# Tuning a nanobody against a DUF5655 protein

The target is a DUF5655 domain-containing protein from Nitrososphaerota: MNKFGFLTDKANISFESHLVNLGKDIEILLVNLREFVLSLGDNVIEEVRPHRIVYAKSLTFRYFLDIYPKNNDLIIGIRKNRKDPTKEYVVSNTQEIQSIEPEIKEAYESI

The starting binder is a nanobody: DVQLVESGGGLVQPGGSLRLSCAASESISGWRLIAWYRQGPGEQRELVAVITRSGYTIYADSVKGRFTISRDNAKNMVYLLMSNLRPEDTAVYYCNRLNSGPWGQGTQVTVSS

Folding the sequences together gives this model.
């Protein structure tokens, strides 16, 4: 039996918990990016963790995106496949989010 | 480009209320972020409130608890309900998609005794 899944009270951490102490600019960036990622498809799974938000496809449980909210920016990790290293971006404004959206979409499609 | 037409502004006493409306030229149901901005005399345009497609809202600290943004996708309308208005809220108010142009003419709100 896997004790991790059954013996720990791993609470469902709300997405909103990552918004509590963010500056308004970063809060807007995070919710804007979230809306984009969730729009990629009905099979997107959002998994909220204490320090990051992770996105996967349902059925395969393959992770293609990590978001680490920080005080002045977001750190975004993109995975196109399991063999390549995660590519990281640091973004602090809407234009930078827009510039990486095609790469996020590619990762979603290829993972 | 999308056309957004603001209305509902006017002269109001401190403590009063107004509801601003924003009519869109196309369906807003797919828009990720819609915002109200304002520009006071001699000031830069500033963000007032944001609403997401899923209904999450963000407010500038200066208006939090007094203003309410909402959207009606069926009517292609975005609203800003302003209550407990203060002279500092005097501005031209604009709606737009976040970080999008062009801007409409806006609607003037003047809070004065």

The site is a helical surface where the target's nonpolar I28, V31 and F36 lie among charged residues, including K24, E27, R34, E35 and E101. The nanobody meets it with all three CDR loops, chiefly CDR2. Numbering runs sequentially along each chain, without an antibody scheme. All structures and outcomes here are computed, not measured.

## Mutant 1

Once R to I at position 32, V to I at 50 and T to S at 52 are introduced, the predicted interaction weakens. Binder I32 loses arginine's salt bridge to target E101 and its contact with F36, while the unchanged binder R53 lets go of target E35. Lost charge pairing is a plausible cause, though no swap is isolated.

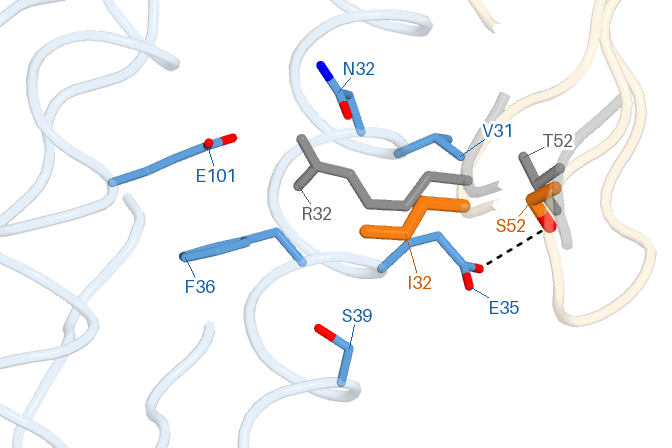
The swaps at 32 and 52 near target E35, F36 and E101, with old side chains gray, new ones orange and target residues blue. In every panel, a dashed line is a polar contact in that particular model; a bond that most other predictions lack is treated as absent in the text.

## Mutant 2

If the binder takes on Y to R at position 56, its engagement will likely be badly impaired. This CDR2 tyrosine rests against target L19 and V31 and hydrogen bonds to E27. With arginine, the binder has no reliable placement.

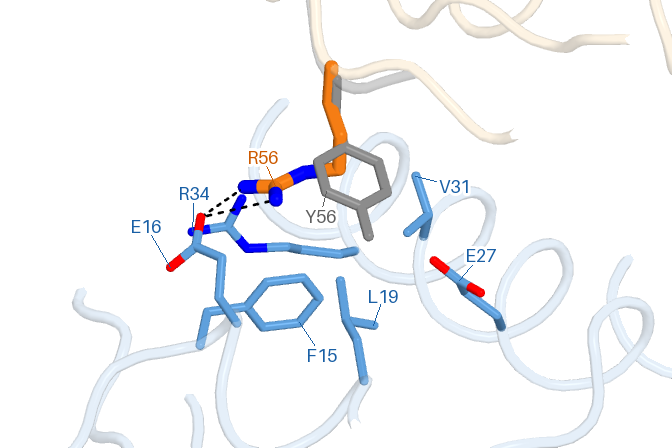
Y to R at 56, beside target L19, E27 and V31.

## Mutant 3

With Y to K at position 56, the modelled complex is far weaker. Lysine could in principle pair with target E27, yet no convincing arrangement emerges. Its charge may sit poorly beside nonpolar L19 and V31.

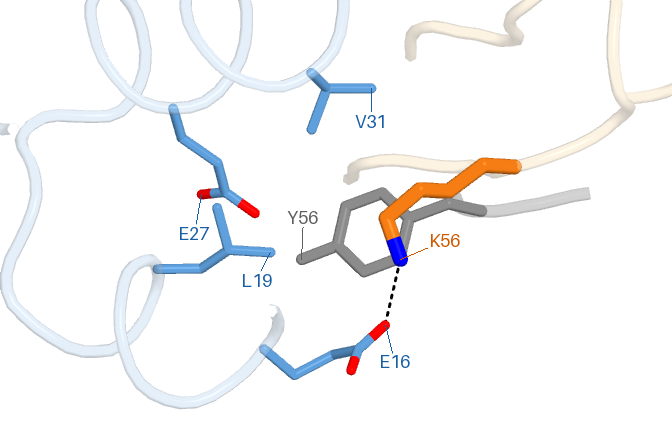
Y to K at 56, with target E16, L19, E27 and V31.

## Mutant 4

Once S to K at position 29, I to A at 58 and N to D at 99 go in, predicted binding drops sharply. Originally, binder S29 has no steady partner, I58 lies against target E27 and I28, and N99 hydrogen bonds to target T94. Alanine would cover less surface, but the mutant's uncertain structure leaves the cause open.

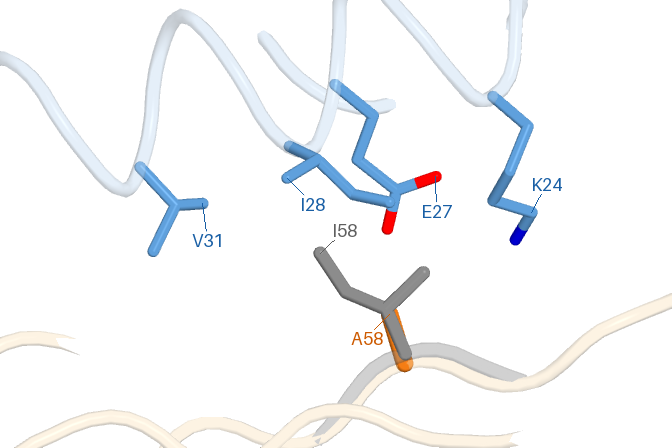
I to A at 58, near target E27, I28 and V31.

## Mutant 5

Given L to I at position 33, T to W at 52 and I to R at 58, engagement will likely suffer greatly. The old side chains meet target N32, V31 and E35, and E27 and I28, respectively. The mutant finds no settled fit, perhaps because of bulk at 52 or charge at 58.

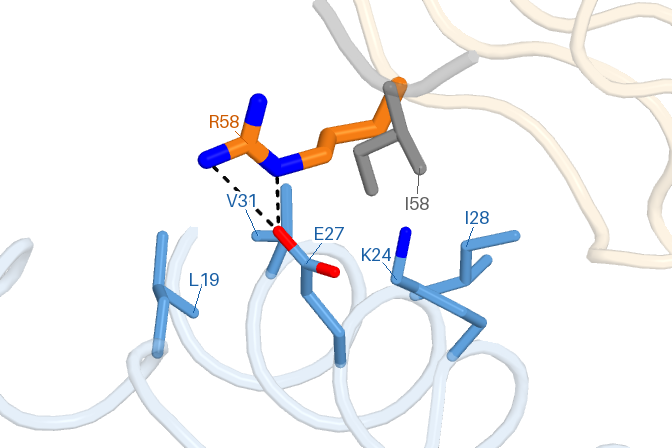
I to R at 58, beside target K24, E27 and I28.

## Mutant 6

When Y to E at position 56 is introduced, the predicted complex is much weaker. No dependable contacts replace tyrosine's with target L19, E27 and V31. Both signs of charge now fare badly here, suggesting that this patch prefers a neutral partner.

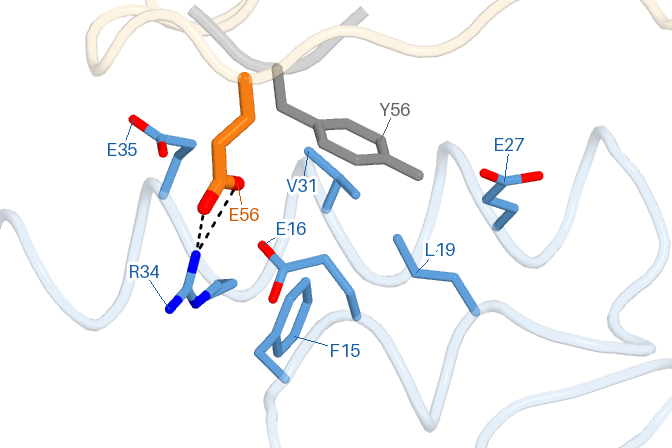
Y to E at 56, among target E16, L19, E27 and V31.

## Mutant 7

Once Y to I at position 56 is introduced, the computed interaction strengthens. Isoleucine trades tyrosine's partners for target F15 and E16. Elsewhere, binder S54 gains hydrogen bonds to target R34 and E35, and binder R32 gains one to target N32, while binder N99 loses its bond to T94. A compact nonpolar side chain may let CDR2 settle better. This becomes the best design so far.

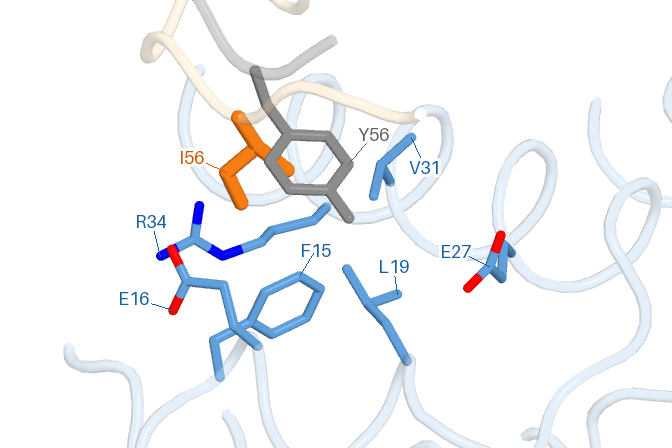
Y to I at 56, with target F15, E16, L19 and V31.

## Mutant 8

If this new design takes on R to F at position 32, R to I at 53 and I to Y at 56, engagement will likely be severely impaired. The arginines that pair with target E101 and E35 are gone, and the binder cannot be placed reliably. The starting design accommodates Y56, so suspicion falls mainly on the other two swaps.

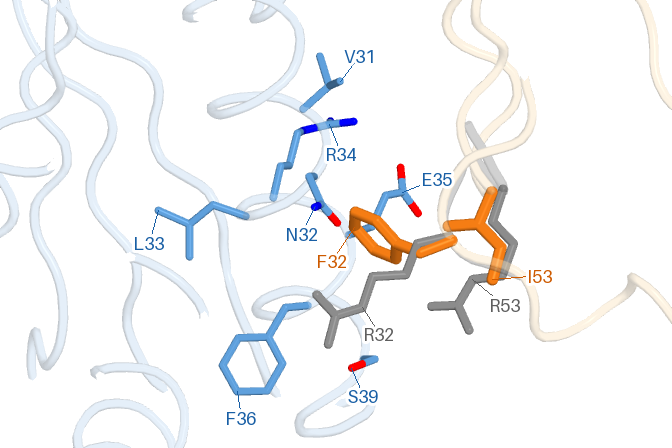
The swaps at 32 and 53, overlaid on the earlier pose near target E35 and F36.

## Mutant 9

With V to E at position 50, S to T at 54 and I to V at 56, the modelled complex is far weaker. Its geometry is unresolved. Glutamate puts a charge where valine meets target I28, which may be costly, but the other swaps could disturb contacts with target R34, E35, F15 and E16.

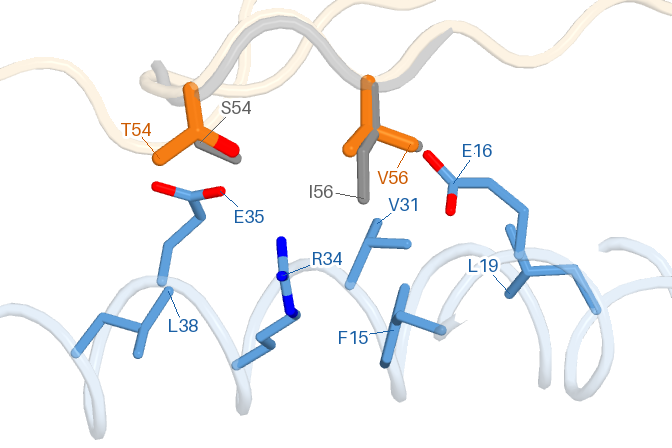
The swaps at 54 and 56, overlaid on the earlier pose near target F15, E16, R34 and E35.

## Mutant 10

Once T to I at position 52 is made, the predicted interaction weakens greatly. Threonine touches target V31 and hydrogen bonds to E35. Isoleucine is larger and lacks the hydroxyl, and either difference could explain why no clear binding mode remains.

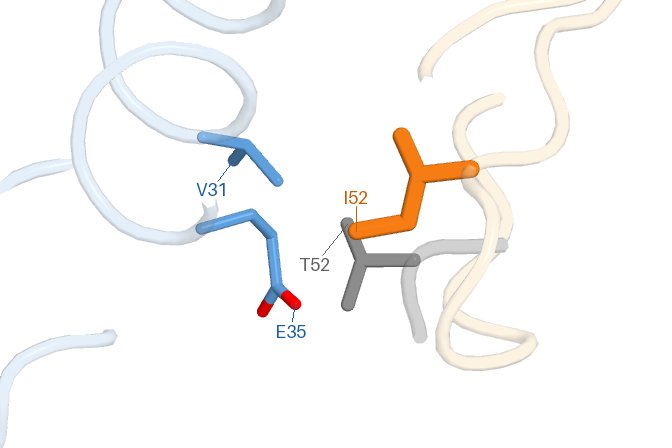
T to I at 52, beside target V31 and E35.

## Mutant 11

If the binder takes on S to V at position 54, engagement will likely be impaired. Valine still leans on target E35, but serine's hydrogen bonds to R34 and E35 vanish, and several other contacts shift. Nonpolar contact seems a poor substitute here.

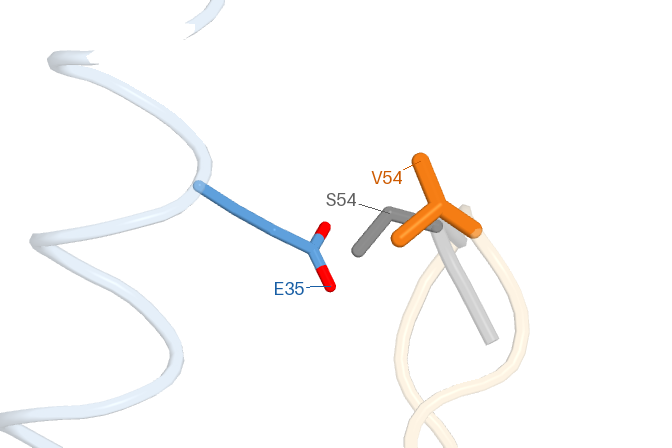
S to V at 54 beside target E35, with the old binder overlaid on the new pose.

## Mutant 12

When T to S at position 52, R to A at 53 and L to Y at 98 are introduced, the predicted complex is tighter. Binder S52 keeps the hydrogen bond to target E35, A53 gives up a salt bridge to it, and Y98 in CDR3 takes over leucine's contact with target I28. Target V31 loses touch with binder position 52 but gains I56. The contacts do not clearly explain the gain, and all three swaps carry forward as the best design so far.

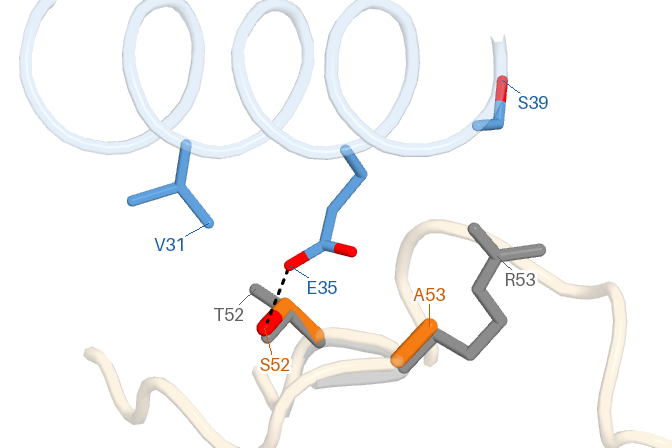
The swaps at 52 and 53, near target V31, E35 and S39.

## Mutant 13

Once S to W at position 54 goes in, computed binding falls steeply. Tryptophan lies against target E35 and L38 and keeps the backbone hydrogen bond to E35, but loses serine's side-chain bonds to R34 and E35. As with valine, added surface apparently cannot replace them.

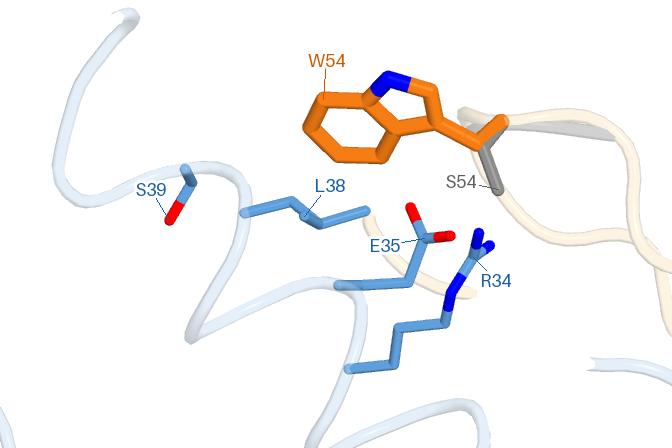
S to W at 54, with target R34, E35 and L38.

## Mutant 14

Given L to Y at position 33, S to R at 52 and Y to F at 98, engagement will likely be much poorer. The old residues contact target N32, E35 and I28, respectively, while the mutant has no trustworthy placement. Crowding at 33 or 52 is one possibility.

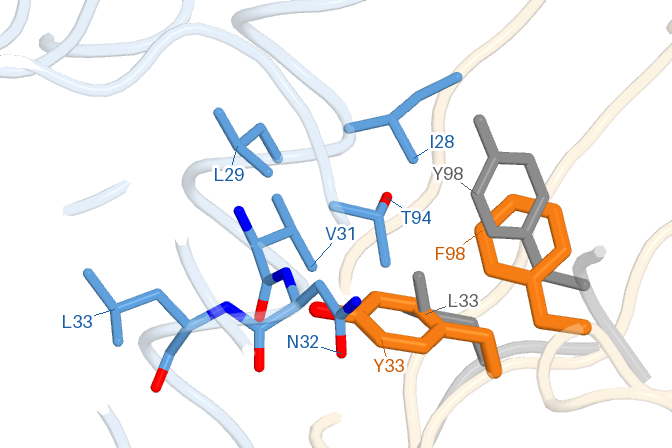
The swaps at 33 and 98, overlaid on the earlier pose near target I28, N32 and T94.

## Mutant 15

With R to N at position 32, S to T at 52 and A to R at 53, the modelled complex is weaker. The binder's new asparagine still hydrogen bonds to target N32 but no longer reaches E35, F36 or E101. That may matter, though the other swaps also undo part of mutant 12, and binder S54 loses its bond to target R34.

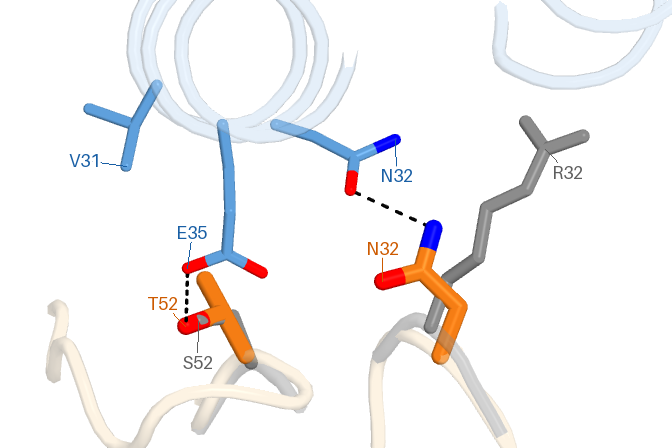
The swaps at 32 and 52 near target N32 and E35, with the old binder overlaid on the new pose.

## Mutant 16

Once N to L at position 99 is introduced, the predicted interaction persists essentially unaltered. Both side chains only graze target T94, so little seems at stake. The best design so far keeps N99.

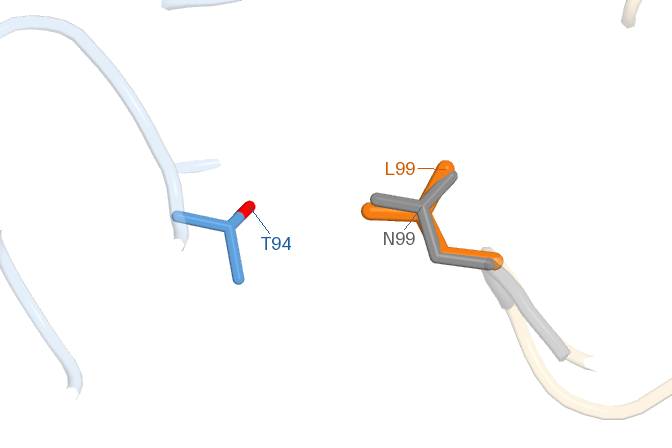
N to L at 99, beside target T94.

## Mutant 17

If the binder takes on R to Q at position 32, S to D at 52 and I to L at 58, engagement will likely be heavily impaired. Glutamine cannot form the salt bridge to target E101, aspartate may repel E35, and leucine reshapes the surface facing I28. Without a credible structure, these remain guesses.

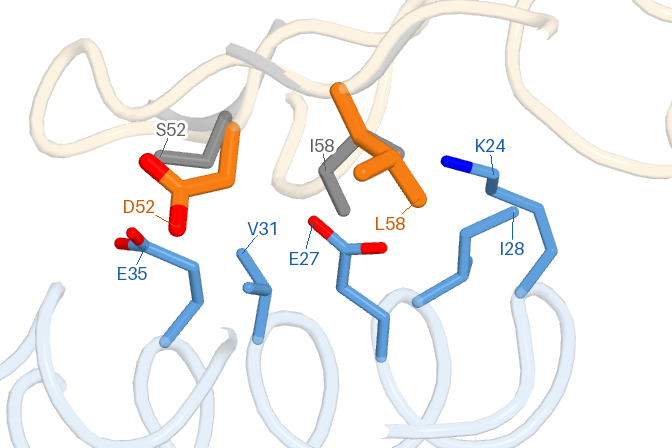
The swaps at 52 and 58, overlaid on the earlier pose near target E27, I28 and E35.

## Mutant 18

When S to R at position 52 is introduced alone, the predicted complex is far weaker. Serine's hydrogen bond to target E35 gives way to no well-defined interface. Arginine's charge should suit glutamate, so its size is the likelier problem.

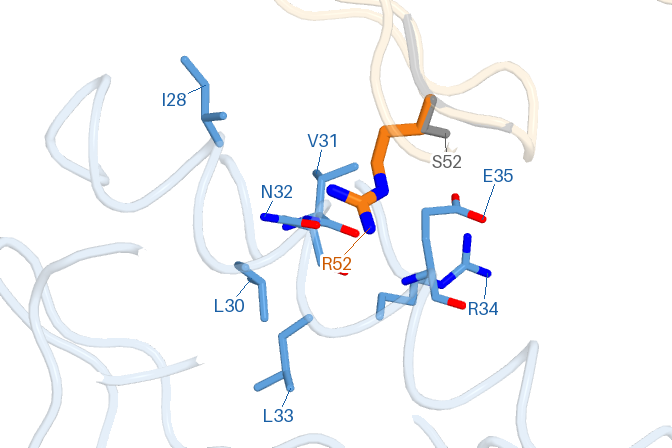
S to R at 52, overlaid on the earlier pose near target V31 and E35.

## What this target wants

The best design overall is mutant 12, predicted to bind far better than the start. It carries T to S at position 52, R to A at 53, Y to I at 56 and L to Y at 98: DVQLVESGGGLVQPGGSLRLSCAASESISGWRLIAWYRQGPGEQRELVAVISASGITIYADSVKGRFTISRDNAKNMVYLLMSNLRPEDTAVYYCNRYNSGPWGQGTQVTVSS

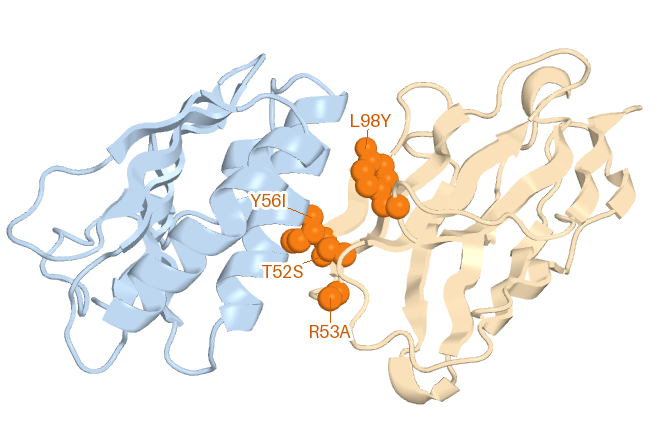
The final complex, with the target pale blue, the binder pale orange and side chains changed from the start as orange spheres.

The predictions favor small hydroxyl side chains around target E35: serine or threonine at binder position 52, and serine at 54, which also reaches target R34. At 56 they favor isoleucine, which in the confidently modelled final complex touches target E16 and V31.

Other preferences are less certain, because they rest on combined swaps or contacts alone. Binder V50, I58 and Y98 cover target I28 with largely nonpolar surface, and binder L33 meets target N32. Binder R32 and framework D61 form salt bridges with target E101 and K24, respectively. Position 53 can do without arginine, and 99 accepts asparagine or leucine.

The predictions argue against charge at 56, against large or nonpolar replacements at 52 and 54 and, more tentatively, against giving up the arginine at 32.